Fitting a nanobody to a β-strand surface

A site built mostly from β-strands poses a mixed chemical problem: a binder must cover nonpolar side chains while satisfying the charged groups and exposed backbone beside them. Here the site belonged to a carboxypeptidase regulatory-like domain-containing protein from Flavobacteriaceae, and the binder was a nanobody. All structures and outcomes below came from computational prediction, and real binding may differ.

Target sequence: MRQLSFLLILAVICSCNKNNNDDGAIFCTEEFVYGLQVTVRDANTSAVLTAGEVTVTVTDGNYSETLEFFDTVFLGAGERAGNYIITISGSNYQTFNSNTVTVSRTEDDCHVITEVLAFTVQPN

Starting nanobody: QVQLQESGGGLVQAGGSLRLSCTASGRTSSISAYGWFRQAPGKEREFVATVLSFGDYTDYADSVKGRFTISRDNAKNTVYLQMNSLKPEDTAVYYCAALDDGSSVNPDNYDYWGQGTQVTVSS

Computed backbone of the complex, before any changes:
Amino acid sequence: MRQLSFLLILAVICSCNKNNNDDGAIFCTEEFVYGLQVTVRDANTSAVLTAGEVTVTVTDGNYSETLEFFDTVFLGAGERAGNYIITISGSNYQTFNSNTVTVSRTEDDCHVITEVLAFTVQPN
Amino acid sequence: QVQLQESGGGLVQAGGSLRLSCTASGRTSSISAYGWFRQAPGKEREFVATVLSFGDYTDYADSVKGRFTISRDNAKNTVYLQMNSLKPEDTAVYYCAALDDGSSVNPDNYDYWGQGTQVTVSS
């Protein structure tokens, strides 16, 4: 059987031109997904650090965000793809800057893919 | 420089269990995550499990969820893979891997690799 599915694919593509009702074929979950999950530890004590001890800020060009602390992790870039530099700072710590961390979307474009990172920072 | 050495592989019947160990040496204080990967003959190496070296994050490939458990003992610089309910399709060389500080925990980012240990699951 030749790929007569090609004709069906074109019909689906035509349905996709309904901008507000793209296609009934793709439904996103209502889940809210953070693009960045960051854990930070003290280089000397190995203690996992909290928002009381460090601030975690991310930038993507002109975009900037301070990550929110929850339990043991810093979270942010909620549903936002981008190319982030992560900066970790605190009065008792040397400032740390990451390499670029790319947050991408899932293939169906519904959510971001969470990038999980763990950094060690040096006390003063 | 980090070196990784796996142990605990072998032959086991389907439904059985094995526990793999991986001991890290060298500059292990820079490791942010450990991972297990596997490669069956003629297939690409695939992700199995990962654990952060600190904090509480773990992740598993869908094919092993509920059957495999990754854990770590930082005092011994050792990571473990407990494999239960083994199937013939789990037959592979299993590799330990470690990620340096500064990169996202992603199957493509692991910096250090062991030489592998063979796991063979007979039907």

Residues are numbered sequentially along each chain, without an antibody numbering scheme. At the start, the nanobody's CDR1 and CDR2 loops met the target around R41 and A118, while CDR3 ran along the target strand from E115 to T120. Each design was made from, and compared with, the best one so far, called the template. All changes were in the binder.

1. I31V + S104G was strongly disfavored by the calculation. In CDR1, I31 had only grazed target R41. In CDR3, S104 had hydrogen-bonded to target E115 and the V116 backbone, and rested against E115 and L117. The variant could not be placed reliably on the target. Losing the serine hydroxyl is a plausible cause, but the two changes were not separated.

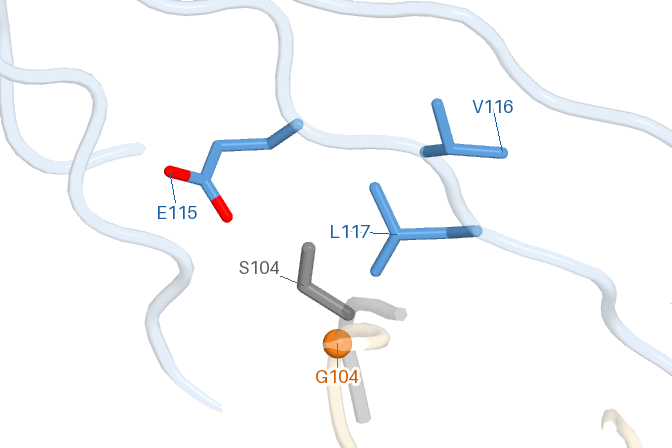
S104G near target E115, V116 and L117, with the variant laid onto the earlier pose; old side chains are gray, new ones orange and target residues blue. The close-ups each come from a single predicted structure, whose polar contacts are dashed; a bond that most other predictions lack is treated as absent in the text.

2. Y57R + D101E was predicted to impair binding. In CDR2, Y57 had packed against target V116, whereas arginine hydrogen-bonded to target Q37. In CDR3, glutamate kept the aspartate's contacts with target F119 and the T120 backbone, and added packing and hydrogen bonding to T120. The pose shifted, however, pulling binder L52 off target A118 and binder F54 off target V40 and F119. The new polar contacts apparently did not repay the lost packing.

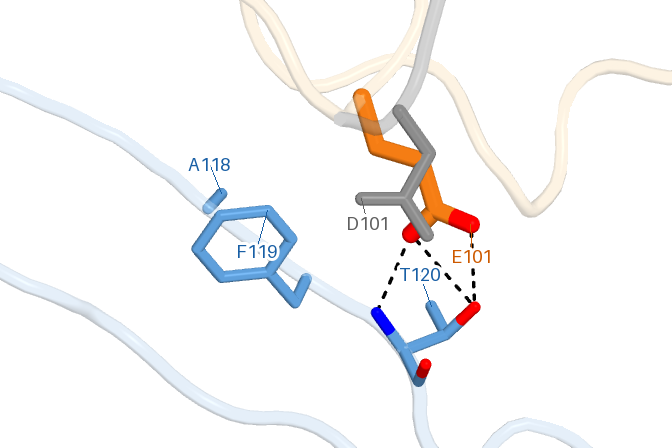
D101E with target A118, F119 and T120.

3. S104F was expected to hurt badly. An aromatic ring replaced the small hydroxyl-bearing side chain beside target E115, and no dependable pose emerged. Phenylalanine cannot donate a side-chain hydrogen bond and needs far more room. Together with design 1, this suggested that the position suited a small polar residue.

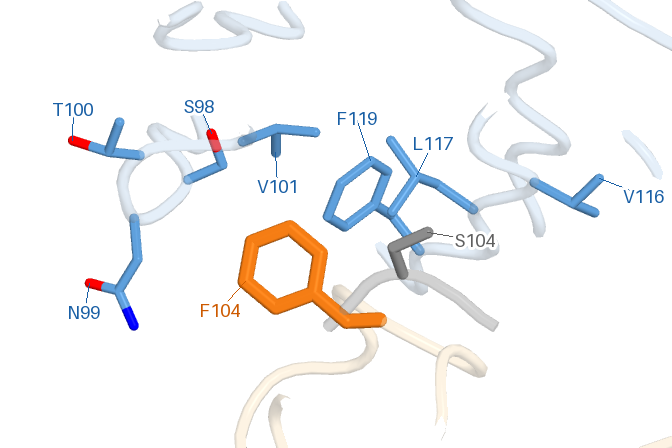
S104F with target residues including V116, L117 and F119.

4. With F54I, binding was predicted to suffer. This CDR2 phenylalanine had spanned target T39, V40, R41, A118 and F119, but isoleucine reached only T39 and R41. Hydrogen bonds appeared from binder S53 to target R41 and from binder D101 to target T120, without making up the difference. A broad, flat ring probably bridged the two strands better than a branched aliphatic group could.

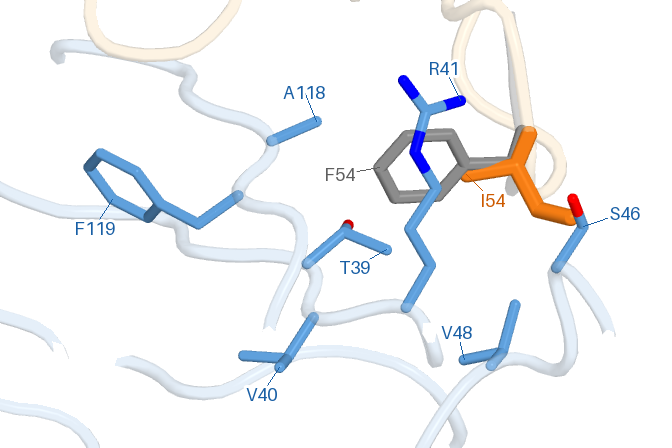
F54I with target residues including T39, R41, A118 and F119.

5. L52N was predicted to be severely damaging. The CDR2 leucine had lain against target A118, and with asparagine the binding arrangement became uncertain. The two side chains are similar in size, so polarity was the likelier problem: an amide pays to shed its water, and an alanine methyl group offers no hydrogen bond in return.

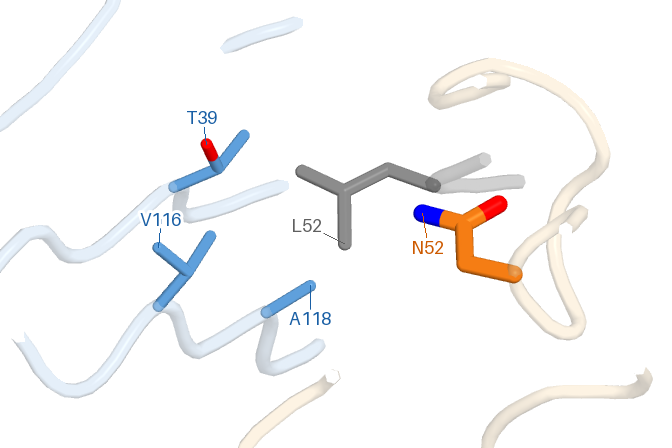
L52N with target T39, V116 and A118.

6. V105L was heavily disfavored by the calculation. In CDR3, V105 had packed against target V116 and formed a backbone-to-backbone hydrogen bond with it. The leucine variant yielded no trustworthy pose. Leucine is longer and lacks the β-branch that favors an extended backbone, so it may have fitted this strand-like pairing poorly.

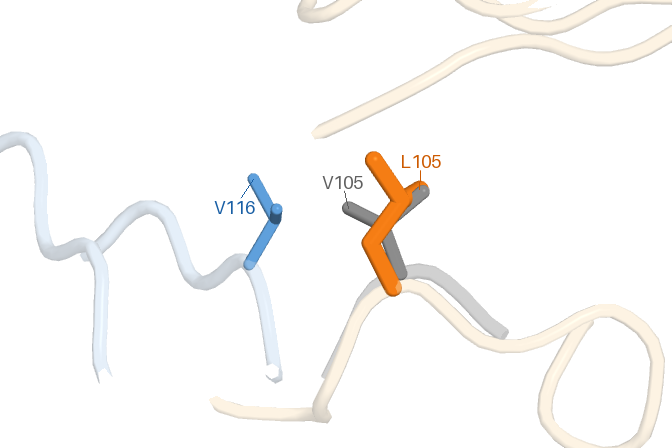
V105L beside target V116, with the variant laid onto the earlier pose.

7. D101E + S103K was predicted to improve binding, and became the template. As in design 2, E101 kept the contacts with target F119 and the T120 backbone while adding packing and hydrogen bonding to T120. Its neighbor in CDR3, K103, only brushed target V116 and L117, as serine had. The glutamate's extra reach is an attractive explanation, but neither change was tested alone.

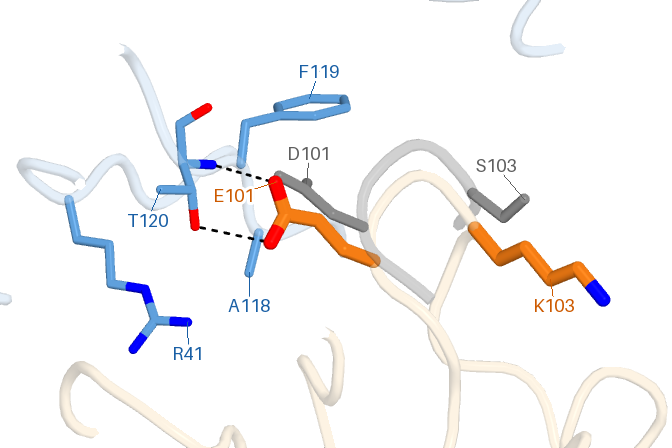
D101E + S103K with target R41, A118, F119 and T120.

8. For G102Y, the calculation predicted a large impairment. This CDR3 glycine had sat lightly against target L117, A118 and F119. Tyrosine packed against target F96 and F119, but binder E101 lost its packing on F119 and its hydrogen bond to the T120 backbone. The added bulk seemed to gain contacts at its neighbor's expense.

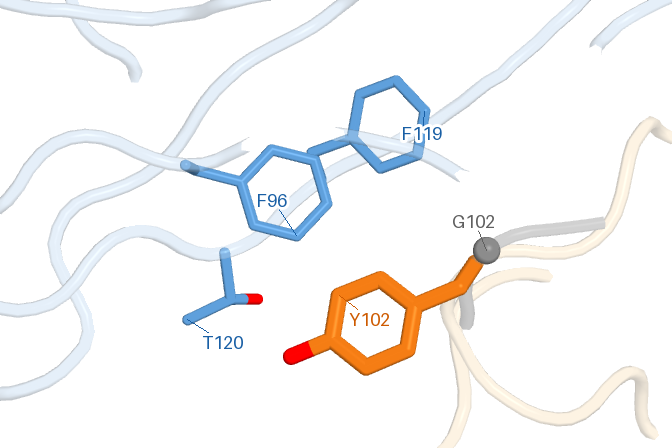
G102Y with target F96, F119 and T120.

9. F54L + D56R, both in CDR2, was expected to hurt greatly. F54 had covered the target patch from T39 and V48 across to F119, while D56 had lain near the like-charged target D71. Although arginine might have relieved that repulsion, the variant found no convincing pose. Loss of the ring would agree with design 4, but the arginine could also have contributed.

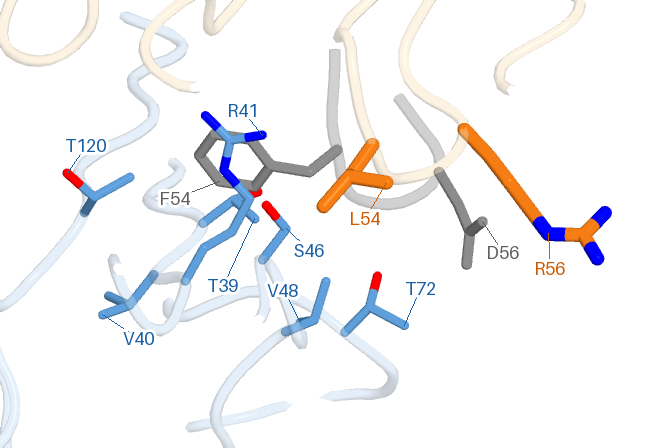
F54L + D56R with target residues including T39, V40, R41, V48 and T72.

10. Y57S was predicted to impair binding sharply. Serine made no lasting target contact where tyrosine had covered target V116. Binder L52 moved from target A118 to V116, and binder F54 lost target V40 and F119, although binder G102 gained a backbone hydrogen bond with A118. The same packing had vanished in design 2, suggesting that the tyrosine helped hold CDR2 in position.

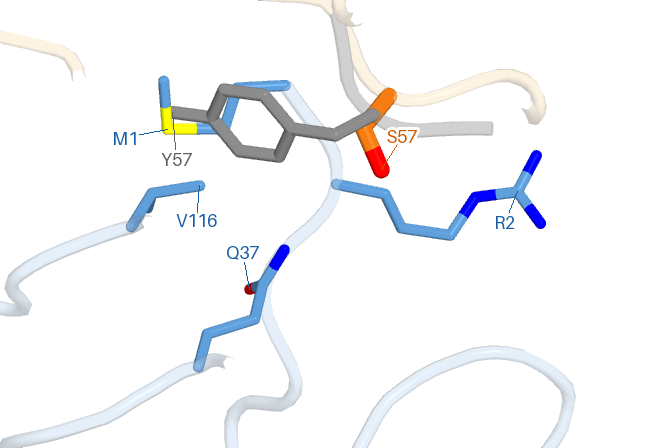
Y57S with target residues including Q37 and V116.

11. D100E was predicted to be advantageous and was carried forward in the template. Neither aspartate nor glutamate at this CDR3 position touched the target consistently, so the contacts did not explain the gain. The change kept the charge and added a methylene group, which might have affected the loop's shape.

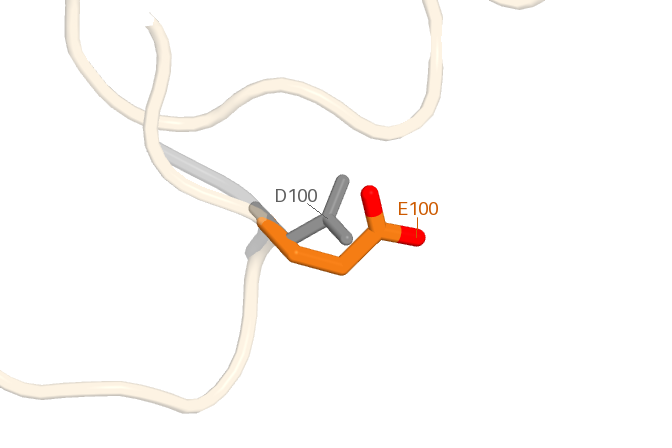
D100E, with no target residue close enough to be drawn.

12. G102N was disfavored by the calculation. Like tyrosine in design 8, asparagine packed against target F96 and F119, while binder E101 lost its F119 packing and its hydrogen bonds to target T120. Since two quite different side chains disturbed the same neighbor, the loop probably needed glycine's small size or backbone freedom.

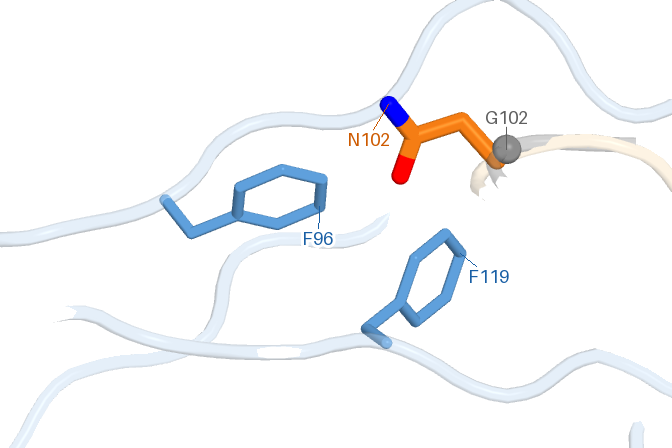
G102N with target F96 and F119.

13. F54I, now made on the updated template, was predicted to be highly damaging. Isoleucine touched target T39, R41 and A118 but lost the ring's contacts with V40 and F119. The improvements in CDR3 had evidently not made the aromatic side chain dispensable.

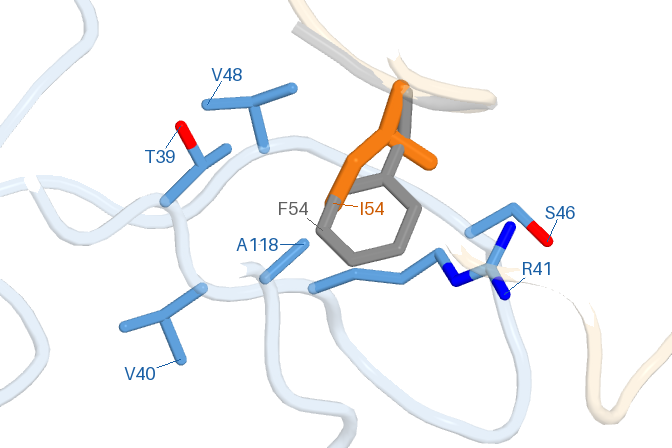
F54I with target residues including T39, V40, R41 and A118, with the old binder laid onto the new pose.

14. D56Q was expected to hurt substantially. The CDR2 aspartate had just skimmed target T72, and glutamine made similarly faint contact with target D71 and T72. These contacts did not account for so large an effect. Here, as in design 9, removing an acid near a target acid brought no predicted benefit.

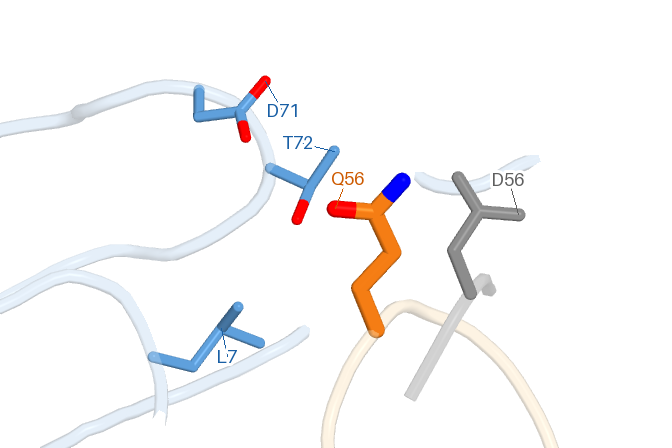
D56Q with target L7, D71 and T72.

15. G55R was predicted to impair binding. The CDR2 glycine had made only light contact with target T39 and V48, whereas arginine hydrogen-bonded to target Q37 and packed against V73. Binder E101 gained a salt bridge with target R41, and binder G102 a backbone hydrogen bond with target A118. However, binder L52 left A118, and binder F54 left target T39 and V40. Again, new polar contacts seemed a poor trade for CDR2 packing.

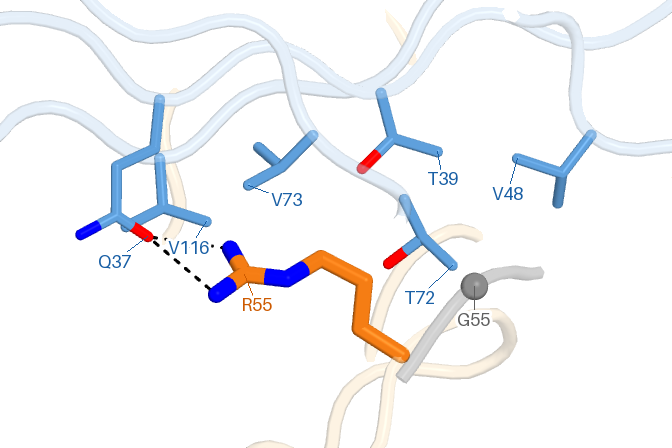
G55R with target residues including Q37, T39, V48 and V73.

16. V105T was favored by the calculation and became the template. Threonine kept both the packing and the backbone hydrogen bond with target V116, although binder S104 lost its own bond to that backbone. Unlike the leucine of design 6, threonine retains valine's size and β-branching, which may explain why it fitted. The contacts did not show why it did better than valine.

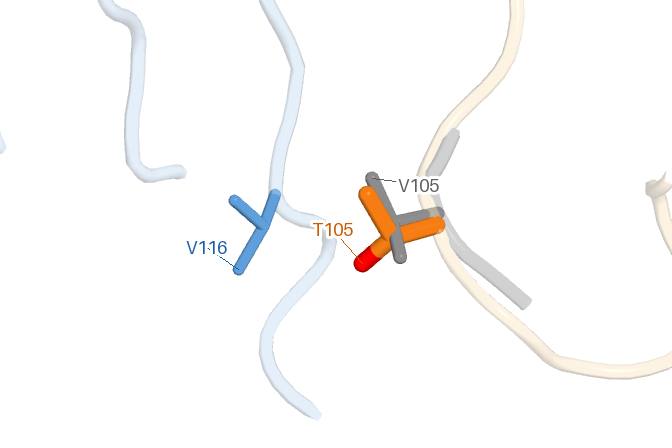
V105T beside target V116.

The best design overall combined D100E + D101E + S103K + V105T, all in CDR3. The calculation strongly favored it over the starting nanobody and placed it on the target with confidence.

Its sequence: QVQLQESGGGLVQAGGSLRLSCTASGRTSSISAYGWFRQAPGKEREFVATVLSFGDYTDYADSVKGRFTISRDNAKNTVYLQMNSLKPEDTAVYYCAALEEGKSTNPDNYDYWGQGTQVTVSS

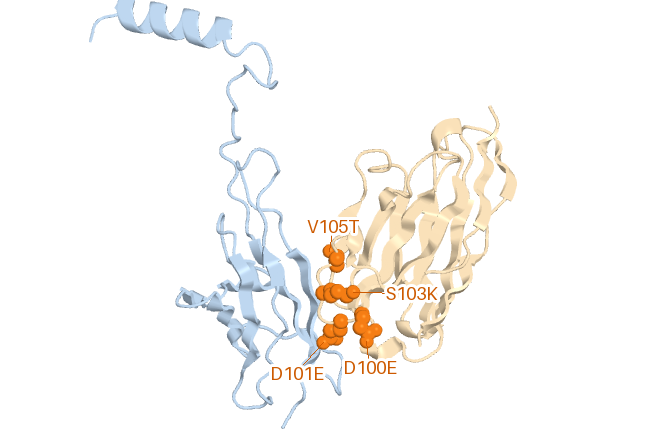
The whole final complex, with the target pale blue, the binder pale orange and side chains that differ from the start shown as orange spheres.

For this target, the predictions favored nonpolar packing from CDR2: an aromatic ring at binder position 54 across target T39, V40, R41, A118 and F119, leucine at 52 against target V116 and A118, and tyrosine at 57 over V116. Along the target's E115 to T120 strand, they favored a small hydroxyl at binder 104 facing E115, a compact β-branched residue at 105 pairing with V116, and glutamate at 101 reaching T120, though that glutamate succeeded only alongside K103. In the best model, binder N106 also hydrogen-bonded to target E115, and the binder S29 backbone to target R41.

The predictions also preferred aspartate at binder 56 and glutamate at 100, for reasons the contacts left open. They argued against replacing the glycines at 55 and 102, enlarging 104 or 105, putting a polar residue at 52, or giving up either CDR2 ring. Above all, they disfavored gaining new contacts at the cost of the packing made by binder L52 and F54.